# Fitting a minibinder to the ACB domain of human ACBD4

The ACB domain of human acyl-CoA-binding domain-containing protein 4 poses a mixed chemical problem. At this site, aromatic and aliphatic side chains lie among charged groups and exposed loop backbone, so a binder has to cover nonpolar surface without cutting polar groups off from water or a partner. Here a 70-residue helical minibinder is followed through a ranked series of variants. All structures and binding effects are model predictions, not experimental results.

Target sequence: CQKQFQAAVSVIQNLPKNGSYRPSYEEMLRFYSYYKQATMGPCLVPRPGFWDPIGRYKWDAWNSLGKMSREEAMSAYITEMKLVAQKVID

Starting binder: SMSPAAIRRRMRELAILFERIARRAKRPDPEIEELIYKFFLAIILRLDTEETVRALESIARRLKRKVDQQ

Predicted starting complex, target first:
């Protein structure tokens, strides 16, 4: 799980360099949220102010995962990456 | 070199600055939309590194030029 998670993260975090996949904003935020939950656990920081809409989108996505465990978040990230990889092949 | 805290602080500043610039756009423009997309891709998905900070700064400068040219 850990090795697969780190491999999936490497693929996703290098997407702009490698090409053809253009994630939707929703897909970006799902990857972000699972990454944050897997690496830092549940969201415990305050929501950013109204002047920071991007920060609020990121916070809302992470916070929405609630008490999801780190292992569950790693699995969700890997599953999402596999679904995305299938779309690119197709 | 930037500390991790400095990188996070700079990325937050750039997100706020970028939003202010993007709000000044007067009309739809595919180049502006692509710069917004690339900014979101970098700030949401890429690692918090000096390299990412430099990419975000470059995108913000390009956005400003395009918006100012409208």
């Amino acid at each position: 799980c850990q090795k697969q998670f780190q491999a999936a993260v490497s693929v996703i975090q290098n997407l702009p360099k490698n090409g053809s996949y253009r994630p939707s904003y929703e897909e970006m935020l799902r990857f972000y949220s699972y990454y944050k939950q897997a690496t830092m656990g549940p969201c415990l920081v305050p929501r950013p102010g109204f002047w920071d809409p991007i920060g609020r989108y990121k916070w809302d996505a992470w916070n929405s995962l609630g008490k999801m465990s780190r292992e569950e978040a790693m699995s969700a990230y890997i599953t999402e990456m596999k679904l995305v990889a299938q779309k690119v092949i197709d | 070199s930037m500390s991790p805290a400095a990188i996070r602080r700079r990325m937050r500043e750039l997100a706020i600055l970028f939003e202010r610039i993007a709000r000044r756009a007067k009309r739809p423009d595919p180049e502006i939309e692509e710069l917004i997309y690339k900014f979101f891709l970098a700030i949401i998905l890429r690692l918090d590194t000096e390299e990412t900070v430099r990419a975000l700064e470059s995108i913000a400068r390009r956005l400003k030029r395009k918006v100012d040219q409208q």

Each variant is made from, and compared with, the working design, meaning the best one so far. Target residues are labelled as such, and all others belong to the binder.

## Helix 2 and its neighbours

The first variant pairs I16→K in helix 1 with Y37→W in helix 2, and is predicted to destabilize the complex severely. In the starting design, I16 rests against target W51 and D52. Y37 lies against target R22, Y25 and M28 and hydrogen-bonds to the backbone of target P23. The variant cannot be placed reliably, so its contacts are unknown and neither substitution can be blamed alone. Both are dropped.

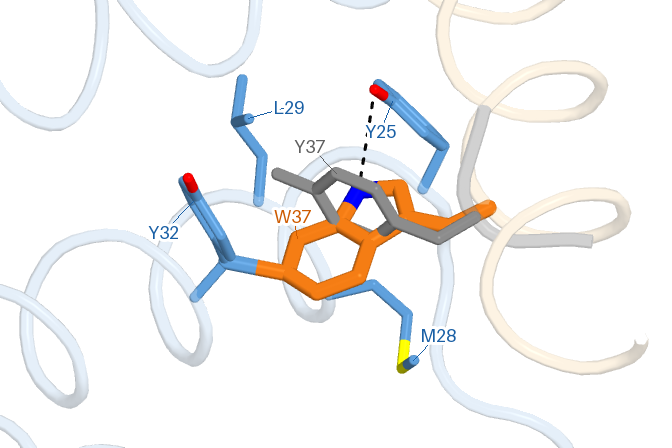
Y37→W near target Y25, M28, L29 and Y32, with the old binder overlaid on the new pose (old side chain gray, new one orange, target residues blue). These views use one predicted model apiece and draw its polar contacts as dashes; only those that persist from model to model count as bonds in the text.

With K38→Q and F40→M, both in helix 2, computed binding goes up. K38 has no consistent partner, whereas Q38 grazes target K17 and R22. M40 keeps the phenylalanine's contacts with target Y25 and I54 but gives up target Y57, and F39 loses touch with target I54. Removing a positive charge near two basic residues may help, as may a more pliable side chain at position 40, but the effects cannot be separated. Both substitutions enter the working design.

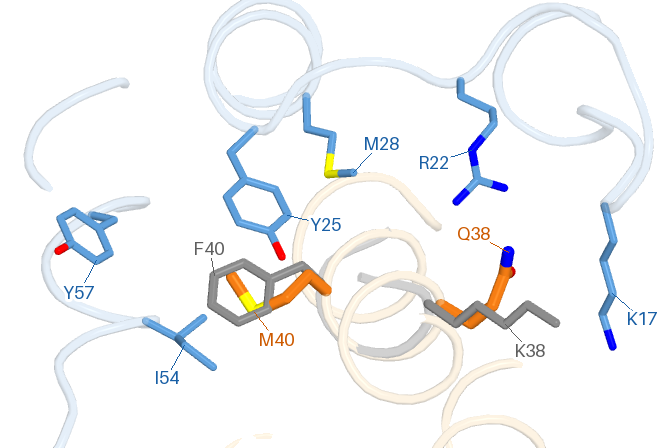
F40→M and K38→Q, with target K17, R22, Y25, M28, I54 and Y57.

R62→K, in helix 3, leaves predicted binding essentially unchanged. The arginine sits near the similarly charged target K17, while the lysine has no regular contact, and Y37 gains packing against target P23. These shifts seem to count for little, and R62 stays.

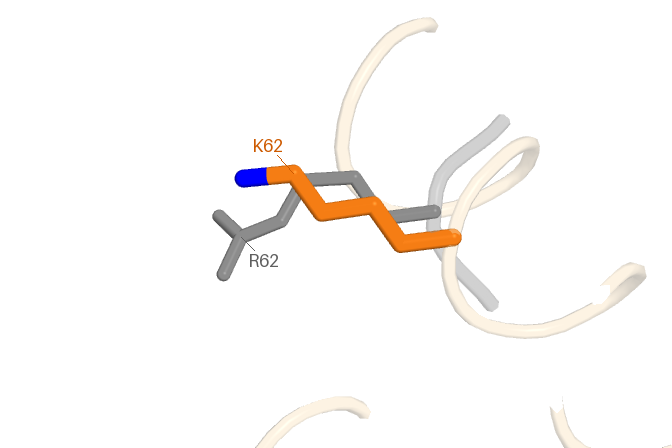
R62→K, with no target residue near enough to be drawn.

Combining Y37→Q with L47→Y, in the loop after helix 2, is expected to reduce affinity sharply. Q37 keeps the hydrogen bond to the backbone of target P23 but loses the ring's packing against target R22, Y25 and M28. L47 touches target Q13 and Y35, whereas Y47 keeps only the former and adds a hydrogen bond to it. New contacts elsewhere, including a salt bridge from R12 to target D52, do not compensate. The missing ring at position 37 is a plausible cause, though Y47 may contribute. Neither is kept.

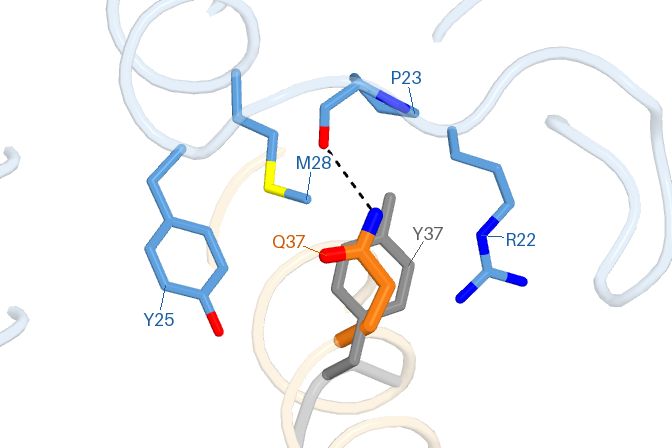
Y37→Q, with target R22, P23, Y25 and M28.

Y37→I on its own is predicted to impair binding greatly. No trustworthy bound arrangement emerges, but this time the loss belongs to a single position. Isoleucine is hydrophobic, yet it lacks the reach, flat face and hydroxyl of tyrosine, which suggests that nonpolar character alone is insufficient here. Y37 remains.

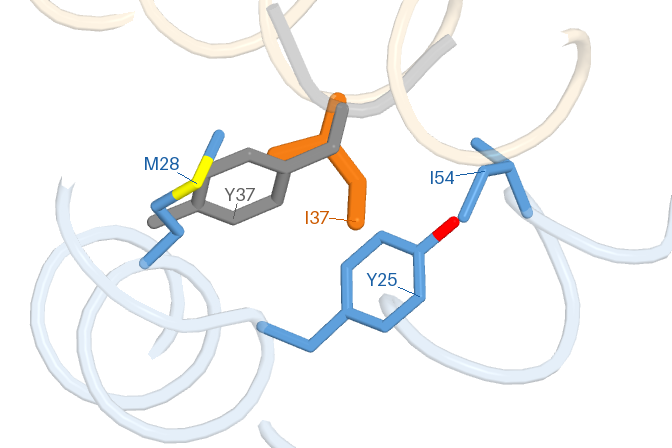
Y37→I near target Y25, M28 and I54, with the old binder superimposed on the new pose.

## Helix 1 and the surface around target I54

E19→V, in helix 1, is predicted to stabilize the complex. The glutamate lies against target P53, while valine contacts both target P53 and I54, and F39 regains its contact with the latter. A compact nonpolar side chain probably suits these two hydrocarbon surfaces better than a carboxylate, which is costly to strip of water. V19 joins the working design.

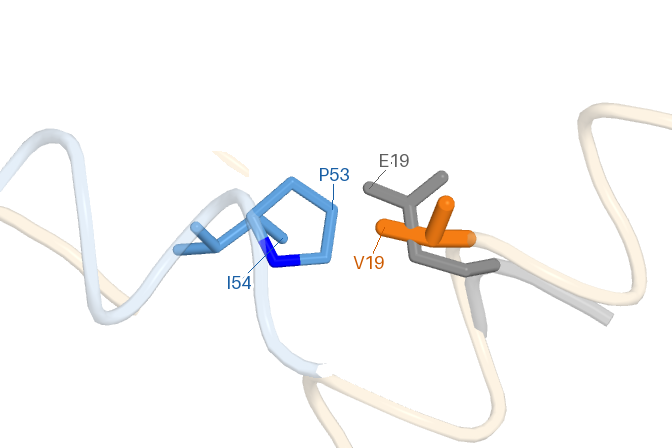
E19→V, with target P53 and I54.

Computed binding goes down when R12→K and I16→K are made together in helix 1. The salt bridge from R12 to target D52 disappears, and K16 only brushes target W51, where isoleucine covers both target W51 and D52. A15 and F39 also lose target I54, although F18 picks it up. Either lysine could be responsible, and neither is carried forward.

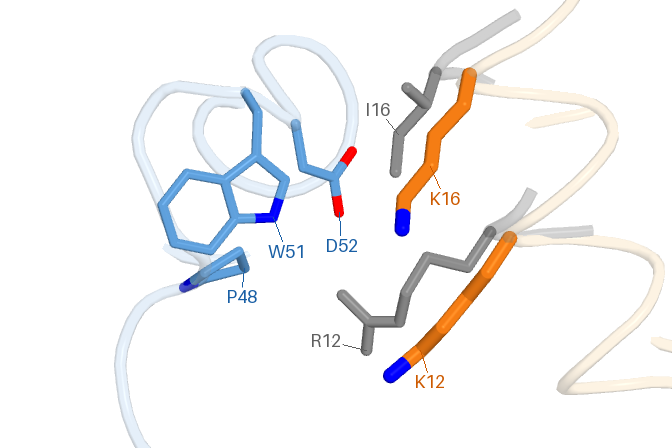
I16→K and R12→K, with target P48, W51 and D52.

A variant with A15→G, I36→A and A55→D, one in each helix, has about the same predicted affinity as the working design. Without its methyl group, position 15 keeps only a faint contact with target I54. Position 36 skims target Y25 before and after, and position 55 has no lasting target contact in either form. Some neighbouring contacts shift, but these positions look peripheral. The working design is unchanged.

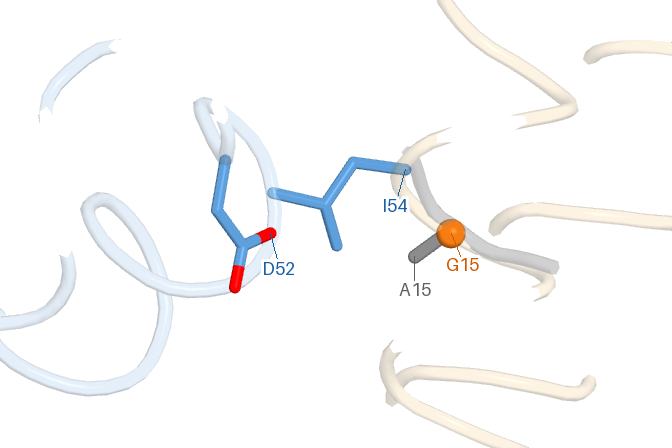
A15→G, with target D52 and I54.

In helix 2, Q38→N, M40→Y and I43→Y together are predicted to destabilize the complex strongly. Beforehand, Q38 lightly touches target K17 and R22, M40 sits against target Y25 and I54, and I43 meets target I54 while its backbone hydrogen-bonds to target K58. Two tyrosines may overcrowd this closely fitted face, but the modelled placement is too uncertain to show it. All three are set aside.

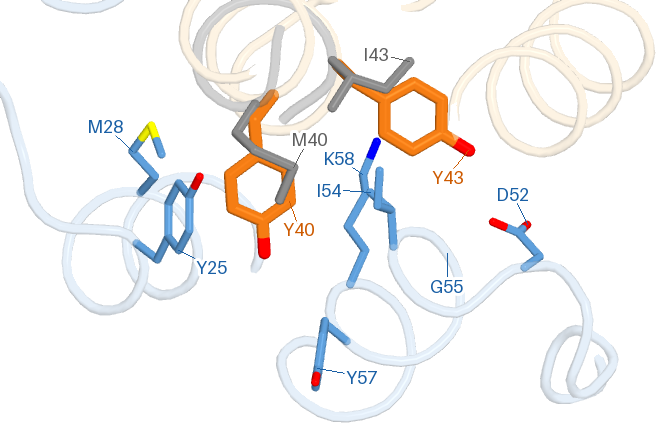
M40→Y and I43→Y, with target residues including Y25, M28, I54, Y57 and K58.

Made alone, I16→K is expected to reduce affinity. Lysine still lies along target W51 but loses target D52, so the opposite charges yield no salt bridge. F39, I44 and L47 each lose a contact too, although Q38 gains a hydrogen bond to the backbone of target K17. Branched nonpolar packing seems more useful here than charge, and this substitution could account for the loss seen when it accompanies R12→K. I16 is retained.

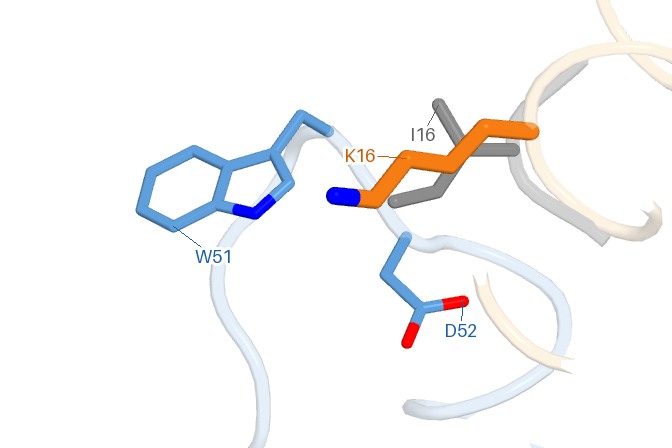
I16→K, with target W51 and D52.

## The polar rim and the binder's loop

For E34→Y, in helix 2, computed binding goes down steeply. E34 forms a salt bridge with target R22, which also lies against Y37. The variant has no dependable docked structure, so the explanation is an inference: a neutral, bulky ring cannot replace the charge pair, which may also hold the arginine in place for Y37. The glutamate stays.

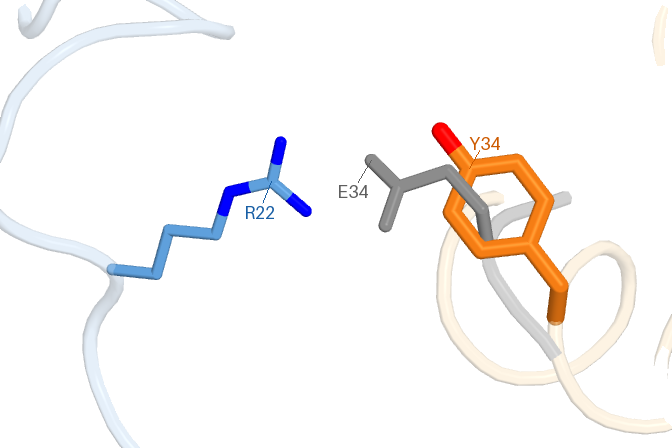
E34→Y, with target R22.

The combination of A15→G, L47→P and A55→D is predicted to improve binding slightly. Proline preserves the loop's contact with target Q13, G15 only grazes target I54, and D55 finds no steady partner. I16 loses target W51 and I44 loses target K58, so the contacts do not explain the gain. Because A15→G and A55→D also appear in a neutral variant, a stiffer loop is a tempting explanation, but proline is never tested alone. All three pass into the working design.

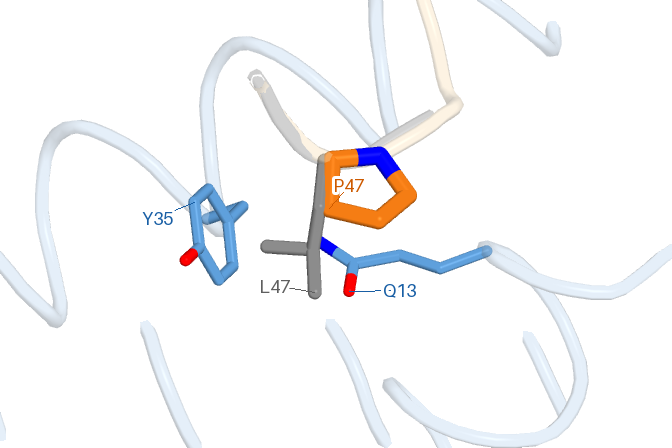
L47→P, with target Q13 and Y35.

Reversing a helix 1 charge with R12→E makes no appreciable difference to computed binding. In this working design R12 is only in marginal contact with target D52, and glutamate puts a like charge nearby. Meanwhile I16 recovers target W51 and I44 recovers target K58. The earlier salt bridge therefore appears dispensable, but the substitution offers no advantage and is not adopted.

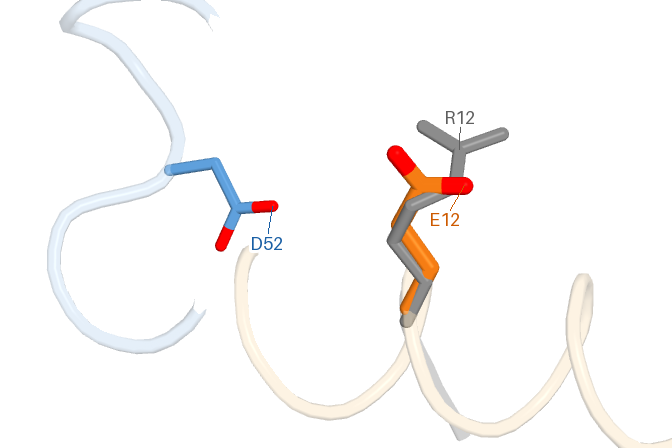
R12→E, with target D52.

Q38→I, in helix 2, is expected to leave affinity about where it is. Both side chains lie against target K17, and I44 regains target K58. Contact at this edge apparently does not require the glutamine's amide. Q38 is kept.

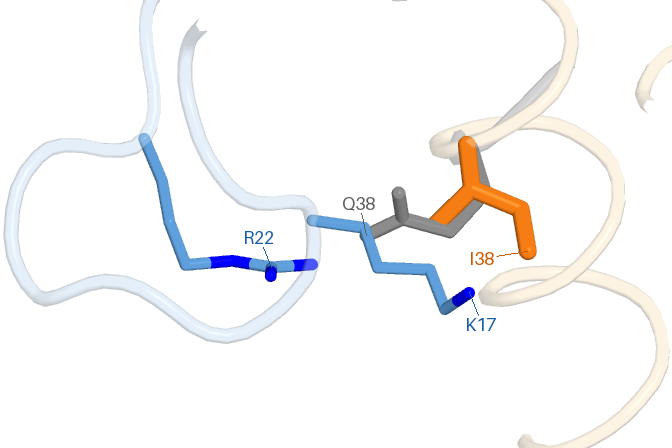
Q38→I, with target K17 and R22.

## The interface as a whole

The best design carries A15→G, E19→V, K38→Q, F40→M, L47→P and A55→D. It is predicted to bind far better than the starting design, and its interface is modelled with confidence.

Final binder: SMSPAAIRRRMRELGILFVRIARRAKRPDPEIEELIYQFMLAIILRPDTEETVRDLESIARRLKRKVDQQ

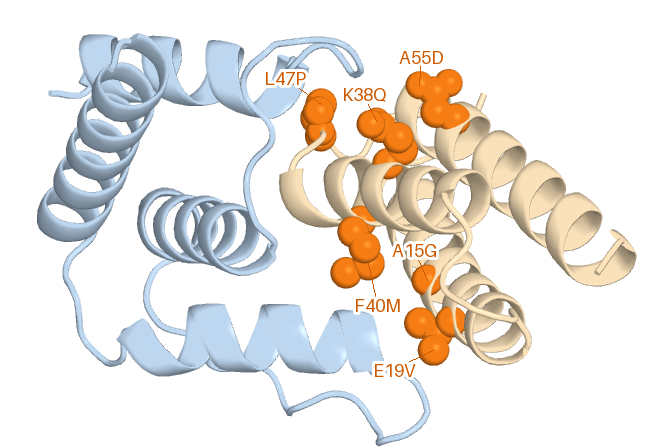
The final complex, with the target pale blue, the binder pale orange and side chains that differ from the start as orange spheres.

The predictions favor an interface built on helix 2. Its clearest preferences are tyrosine at position 37, combining ring packing with a hydrogen bond to the target backbone, and glutamate at 34, opposite target R22. M40, L41, I44 and L45 cover the nonpolar surface around target Y25 and M28, although the last three are never varied. On helix 1, branched hydrophobic side chains at 16 and 19 suit the target stretch from W51 to I54. Position 38 accepts either glutamine or isoleucine, the loop accommodates proline at 47, and positions 12 and 62 tolerate the single substitutions tried.

The predictions argue against lysine at 16, glutamate at 19, and giving up either the acid at 34 or the tyrosine at 37. More tentatively, they also disfavor placing tyrosines at both 40 and 43.